# Binding a strand edge and a helix on a bacterial GIY-YIG protein

How does a small protein hold a surface that mixes exposed backbone, greasy side chains and polar groups? Each polar group it buries needs a partner in place of water, and each nonpolar patch needs a close fit. That is our problem on a bacterial GIY-YIG domain-containing protein, and our binder is a miniprotein of 80 residues. Every structure and binding effect here is computed, not measured.

The target: MYFIYILQSLKDQRTYVGYTDNVERRLIQHNSGYVRSTKHRIPFKLVFTEEFEIPAEAKRRELYWKSGAGRRQLKEYFDK

The starting binder: QVIRIRRKGPNPLYILIYEVDENGRERLVFATGVKAKRPKLSEEEAEELFREYLEYVRQYISEEAFRRLRALFFEPLVHQ

Computed backbone of the complex, before any changes:
Amino acid sequence: MYFIYILQSLKDQRTYVGYTDNVERRLIQHNSGYVRSTKHRIPFKLVFTEEFEIPAEAKRRELYWKSGAGRRQLKEYFDK
Amino acid sequence: QVIRIRRKGPNPLYILIYEVDENGRERLVFATGVKAKRPKLSEEEAEELFREYLEYVRQYISEEAFRRLRALFFEPLVHQ
């Protein structure tokens, strides 16, 4: 199983999109400061996840959430 | 909202915070690792561990991020 996960930084309120086979482990890694790309933005809360059996689908979904369209959708989600 | 603190593995300890939705399903919203100081924790001891974590991380994050992190434990999120 592959998961797309969306975090929100409690420091800057901006999102982070990632993928993993274990959301719990990865969130711990982020919030413990072990992920170089996010260590300056911790702590993060988990907003939601999406589960996929097929890695290619998870990758396409990751790309969507990282795109301008995906970022706008996330902003509307937070703004209601 | 239900906040659960769990120990995983012998060292380090992990703090995991879950929300419970209207259907009783648990959703992970925060997780981090902390130093293992005790082999077993009561509910009161787990809360104290989270307070120790907050004081430790406070020196590394902004006051606003600290306030938001603390609220995850003491002020349950309103979910839509």

The binder's third strand meets the target's backbone at L46 and lies against the target helix bearing E24, L27, I28 and N31. Its second helix reaches target L10 and Q13. Each variant is made from the template, meaning the best design so far.

## 1. Y18→N, R27→M and Q80→A

Binder Y18 grazes target E24, R27 hydrogen-bonds to the backbone of target V47, and Q80 has no steady partner. On the matter of these mutations, predicted binding suffers badly. No reliable pose emerges, so we cannot apportion the blame.

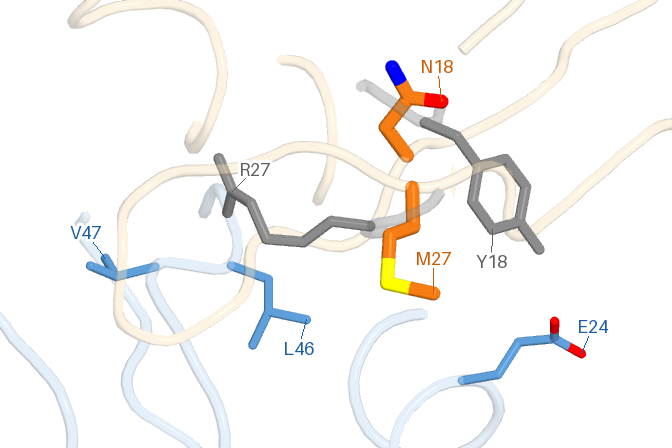
R27→M and Y18→N, laid onto the template's pose near target E24, L46 and V47, with old side chains gray, new ones orange and target residues blue. Dashes in these pictures mark polar contacts in a single prediction; the text goes by what most predictions agree on, which may be fewer bonds.

## 2. V29→I

Binder V29, on the third strand, shares a backbone hydrogen bond with target L46. All told, this variant is predicted to bind more weakly. Its placement is uncertain, and since isoleucine offers the same backbone, that contact does not explain the loss.

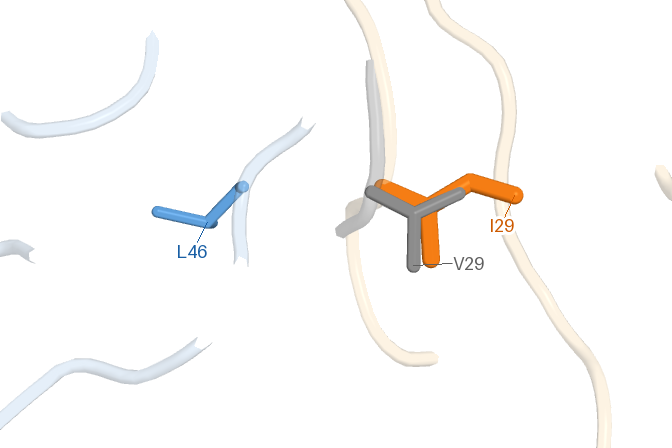
V29→I beside target L46.

## 3. L16→Y and F30→L

Binder L16 rests against target E24, and F30 against target N31, P43 and F44. We expect this variant to bind less strongly. It finds no clear pose; perhaps leucine underfills the ring's space, or tyrosine crowds the target helix.

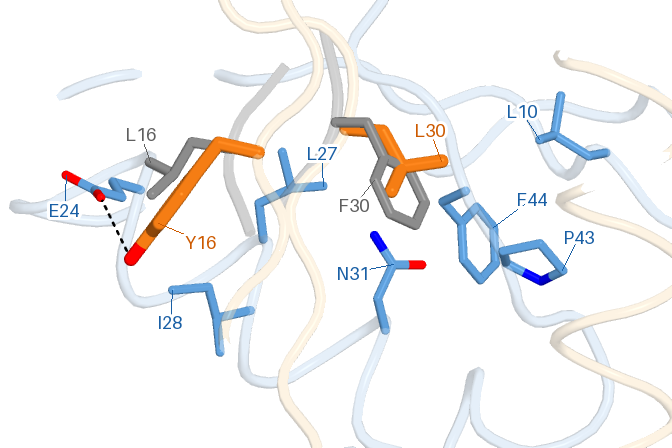
F30→L and L16→Y, with target residues including E24, N31, P43 and F44.

## 4. Y53→H

Y53, on the binder's first helix, makes no lasting target contact. With histidine here, predicted binding suffers. The model cannot place this variant reliably, and the contacts offer no explanation.

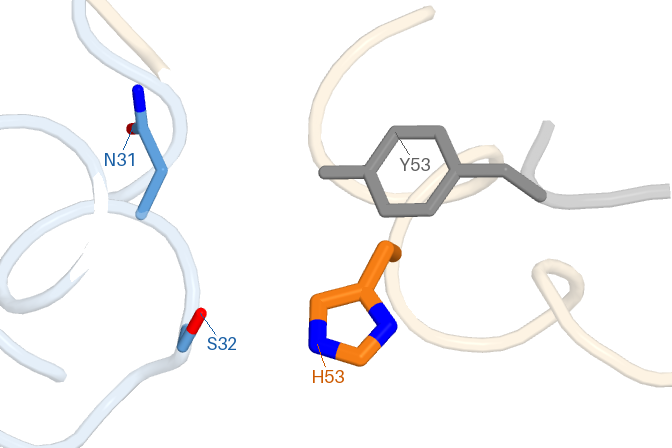
Y53→H, laid onto the template's pose near target N31 and S32.

## 5. L77→W and Q80→W

Both residues lie near the binder's end, without steady target partners. All told, the double tryptophan variant binds more weakly in the model. Its pose is unsettled and the cause unclear.

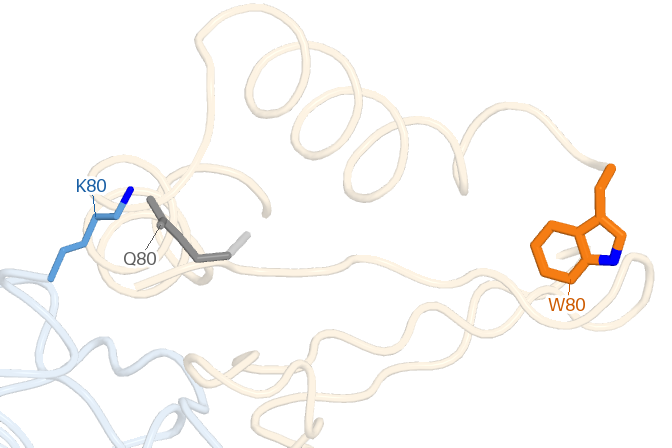
Q80→W, laid onto the template's pose near target K80.

## 6. K8→Y, R68→L and L69→Y

Binder K8 forms a salt bridge with target E24. R68 and L69 both touch target L10, and R68 also hydrogen-bonds to its backbone and meets target Q13. This variant is expected to bind less strongly. We get no dependable pose, though giving up two polar interactions is a plausible cost. The starting binder remains our template.

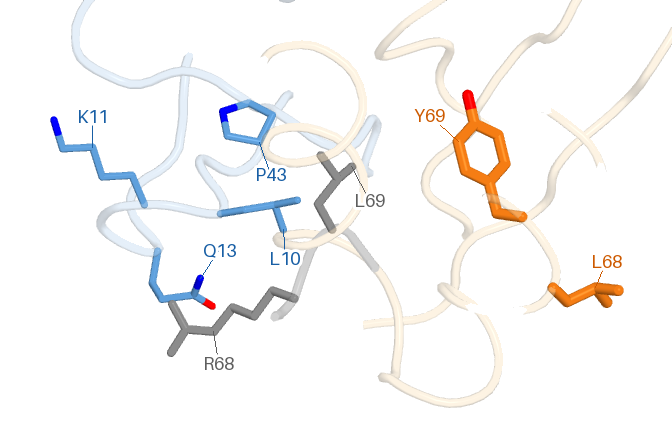
R68→L and L69→Y, laid onto the template's pose near target L10, K11, Q13 and P43.

## 7. V29→I and Y60→I

Binder V29 pairs with target L46, while Y60, on the first helix, has no steady contact. With this pair, predicted binding improves, and we have a new template.

The pose shifts. I29 keeps the backbone bond, and I60 settles against target L10 and K45. Binder Y53 now reaches target P43, and Y56 target L10 and K11, while R68 lets go. Since V29→I alone did harm, the compact, nonpolar I60 probably helps bring the first helix in, possibly in concert with I29.

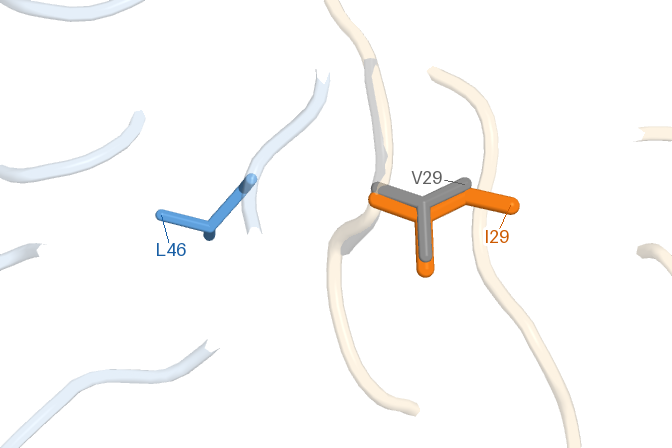
V29→I beside target L46.

## 8. I29→V and Y56→M

Binder I29 pairs with target L46, and Y56 spans target L10, K11 and P43. All told, this variant is predicted to bind more weakly. The backbone bond survives, but M56 reaches only P43; binder A31 also loses target I28, and Y53 loses P43. A flexible chain may cover these loops less well than a ring, though the valine could contribute too.

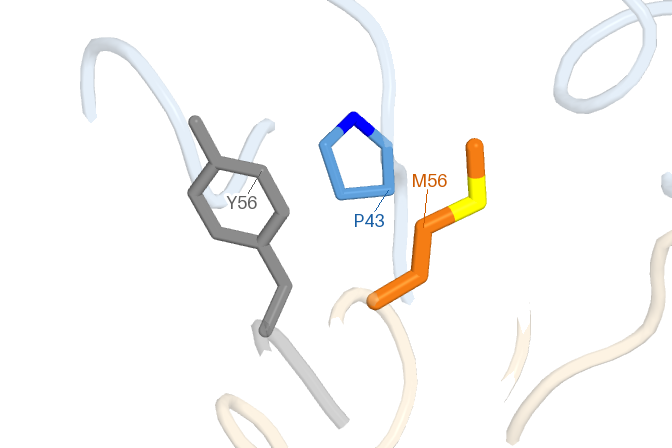
Y56→M near target P43, with the old binder laid onto the new pose.

## 9. Y53→H

In this template, binder Y53 touches target N31, I42 and P43 and hydrogen-bonds to the N31 backbone. The histidine variant is expected to bind about as strongly. H53 loses that bond and I42 but still meets N31 and P43, so a smaller ring apparently suffices. The template keeps tyrosine.

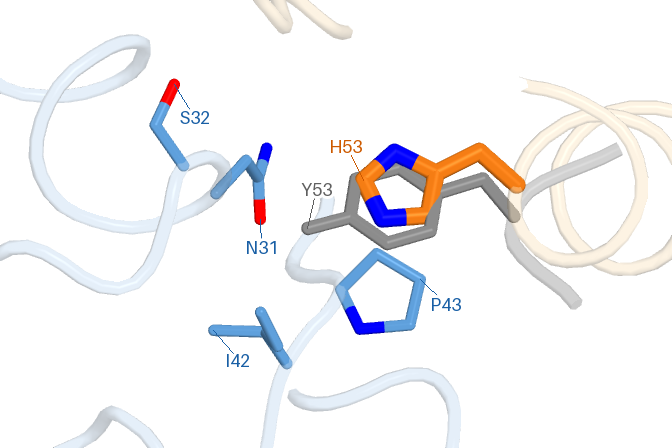
Y53→H among target N31, S32, I42 and P43.

## 10. F30→W and G33→W

Binder F30 nestles among target N31, P43 and F44, and the G33 backbone hydrogen-bonds to target S32. On the matter of these tryptophans, predicted binding suffers severely. No trustworthy pose remains; either bulky ring might push the strand off the target.

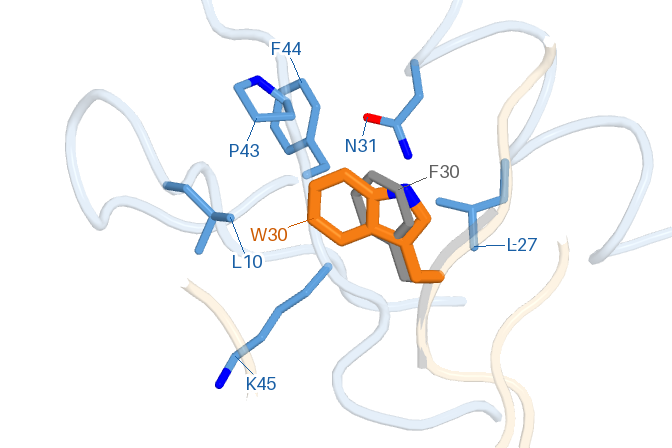
F30→W, with target residues including N31, P43 and F44.

## 11. F30→Q

Now binder F30 changes alone, from the same seat against target N31, P43 and F44. All told, the glutamine variant binds far more weakly in the model. It has no settled pose. This isolates position 30, and suggests that a flexible amide cannot replace a flat, nonpolar face against proline and phenylalanine.

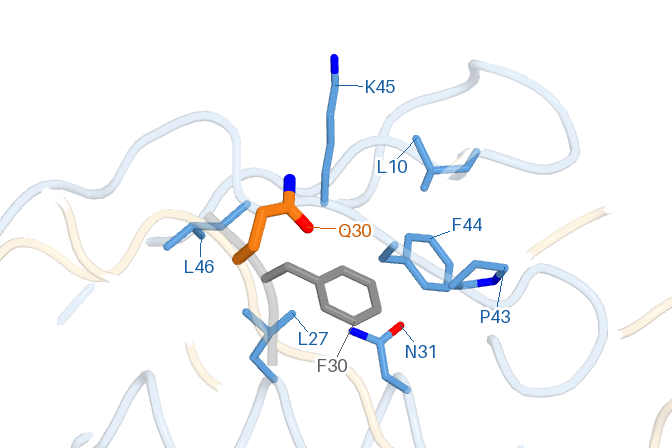
F30→Q, with target residues including N31, P43, F44 and L46.

## 12. F30→Y, Y56→R and R58→K

Binder F30 and Y56 both lean on target P43, among other neighbors, while R58 has no steady partner. We expect this variant to bind much less strongly. Its placement is unreliable. Burying a hydroxyl at 30 could be costly, as could a positive charge near target K11, and we cannot separate them.

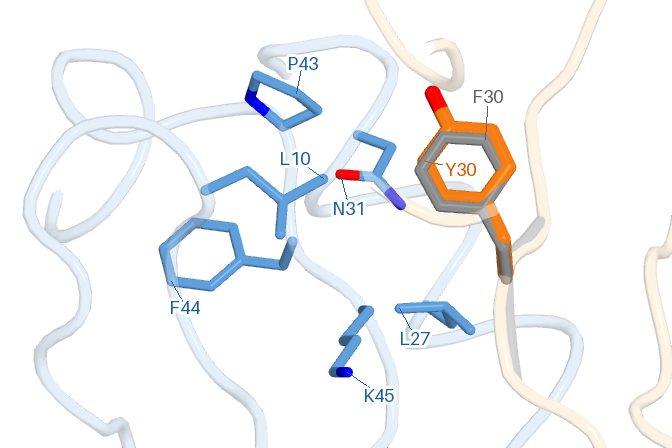
F30→Y, with target residues including N31, P43 and F44.

## 13. R27→T, T32→W and E55→G

Binder R27 bonds to the backbone of target V47, T32 only brushes target I28, N31 and S32, and E55 has no lasting contact. With these three mutations, predicted binding improves, and all enter the template.

W32 lies against target N31, while T27 and G55 have no steady partners. Binder Q59 gains a hydrogen bond to the backbone of target L10, although Y18 loses its bond to target E24 and Y53 leaves target P43. The broad indole is a tempting explanation, but this variant does not isolate it.

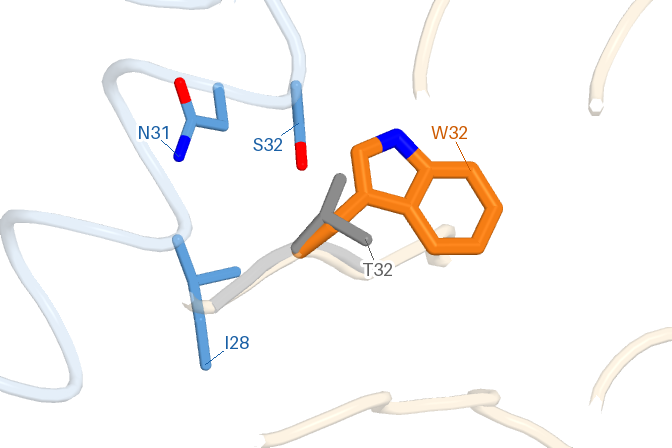
T32→W beside target I28, N31 and S32.

## 14. Y53→H

Binder Y53 now rests only on target I42. All told, the histidine variant is predicted to bind more strongly, and it becomes the template. H53 keeps I42 and adds target S32. The same mutation has been harmful, neutral and helpful, so the smaller ring's fit probably depends on the pose and its neighbors, perhaps including W32.

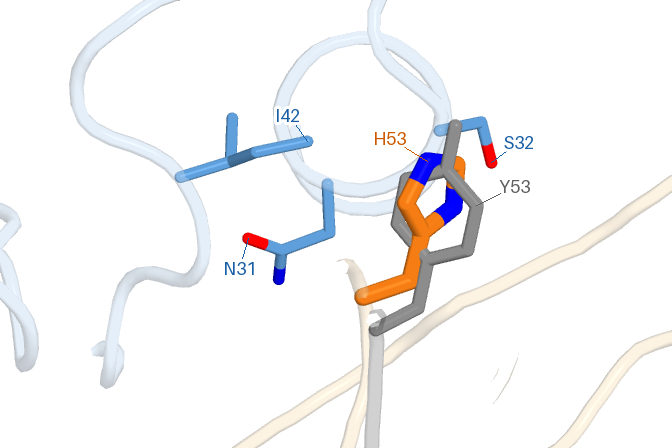
Y53→H among target N31, S32 and I42.

## 15. W32→A

Binder W32 covers target N31. The alanine variant is expected to bind far less strongly. A32 merely skims target I28 and N31, and binder H53 loses target S32 and I42, though Y18 regains its bond to target E24. We can infer that the indole matters in this template, both as contact surface and perhaps as support for H53.

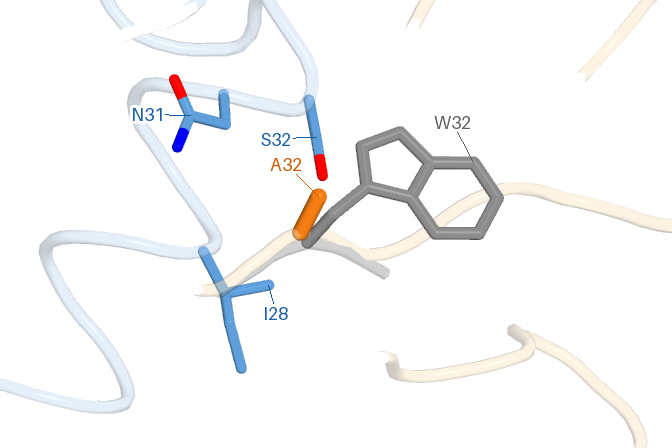
W32→A beside target I28, N31 and S32.

## 16. I29→W and H53→S

Binder I29 pairs with target L46, and H53 touches target S32 and I42. On the matter of this pair, predicted binding suffers greatly. There is no convincing pose. Tryptophan may obstruct the strand pairing, or serine may fall short of histidine's partners.

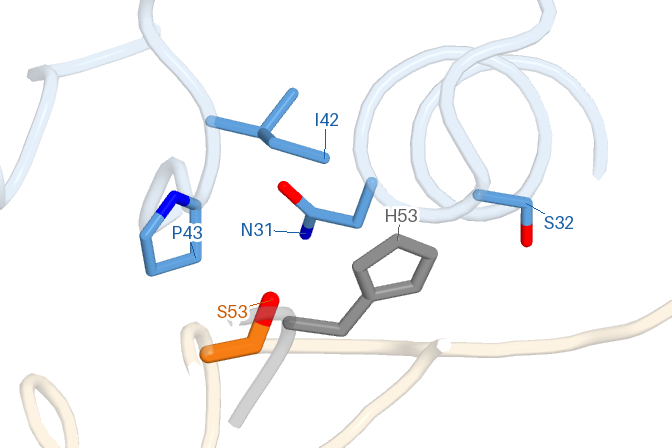
H53→S among target N31, S32, I42 and P43.

## 17. L28→S and A31→H

Binder L28 sits against target L27 and L46; A31 also touches L27, and its backbone bonds to target N31. All told, this variant is predicted to bind far more weakly. Its pose is unresolved. Serine plausibly removes nonpolar cover, while histidine may crowd a space suited to a methyl group.

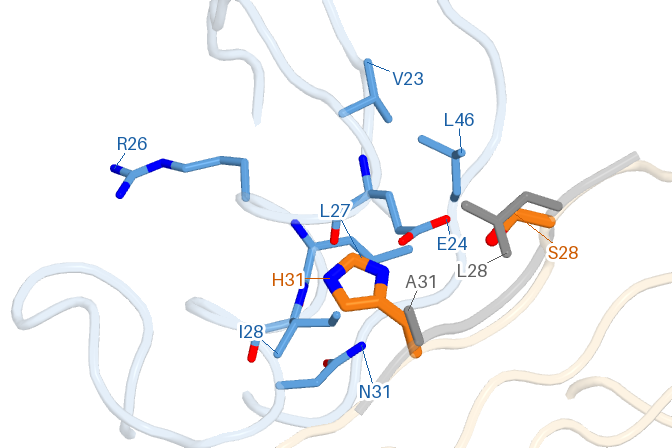
A31→H and L28→S, laid onto the template's pose near target residues including L27, I28, N31 and L46.

## What this target asks of a binder

The best design is variant 14: QVIRIRRKGPNPLYILIYEVDENGRETLIFAWGVKAKRPKLSEEEAEELFREHLGYVRQIISEEAFRRLRALFFEPLVHQ

It carries R27→T, V29→I, T32→W, Y53→H, E55→G and Y60→I. It is predicted to bind far better than the start, with a confidently modelled interface.

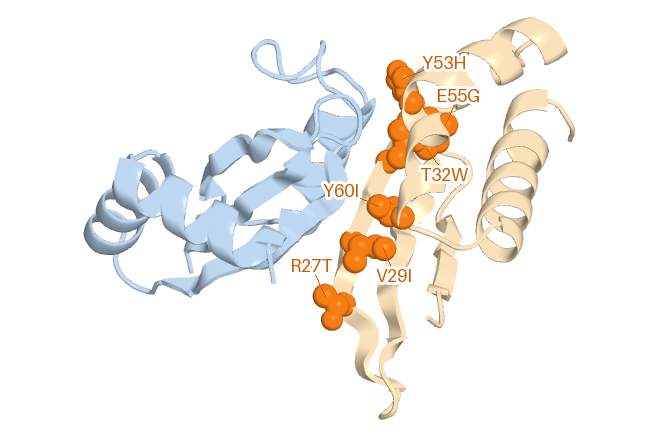
The final complex, target pale blue and binder pale orange, with side chains that differ from the start as orange spheres.

The predictions favor a third strand whose backbone bonds to target L46, N31 and S32, through binder positions 29, 31 and 33. The clearest side-chain preferences are phenylalanine at 30, against target N31, P43 and F44, and tryptophan at 32, over N31. Leucine at 28 and small residues at 31 and 33 also appear suitable, though these were only changed in combinations.

On the binder's first helix, the predictions favor tyrosine at 56 and isoleucine at 60 around target L10, with histidine at 53 once its surroundings suit it. Binder Q59 adds hydrogen bonds to target L10 and Q13, and K8 answers the charge of target E24.

They disfavor a polar replacement like glutamine at 30, trimming 32 to alanine and, less certainly, bulky rings at 29, 31 or 33, where the binder's backbone has to come close to the target.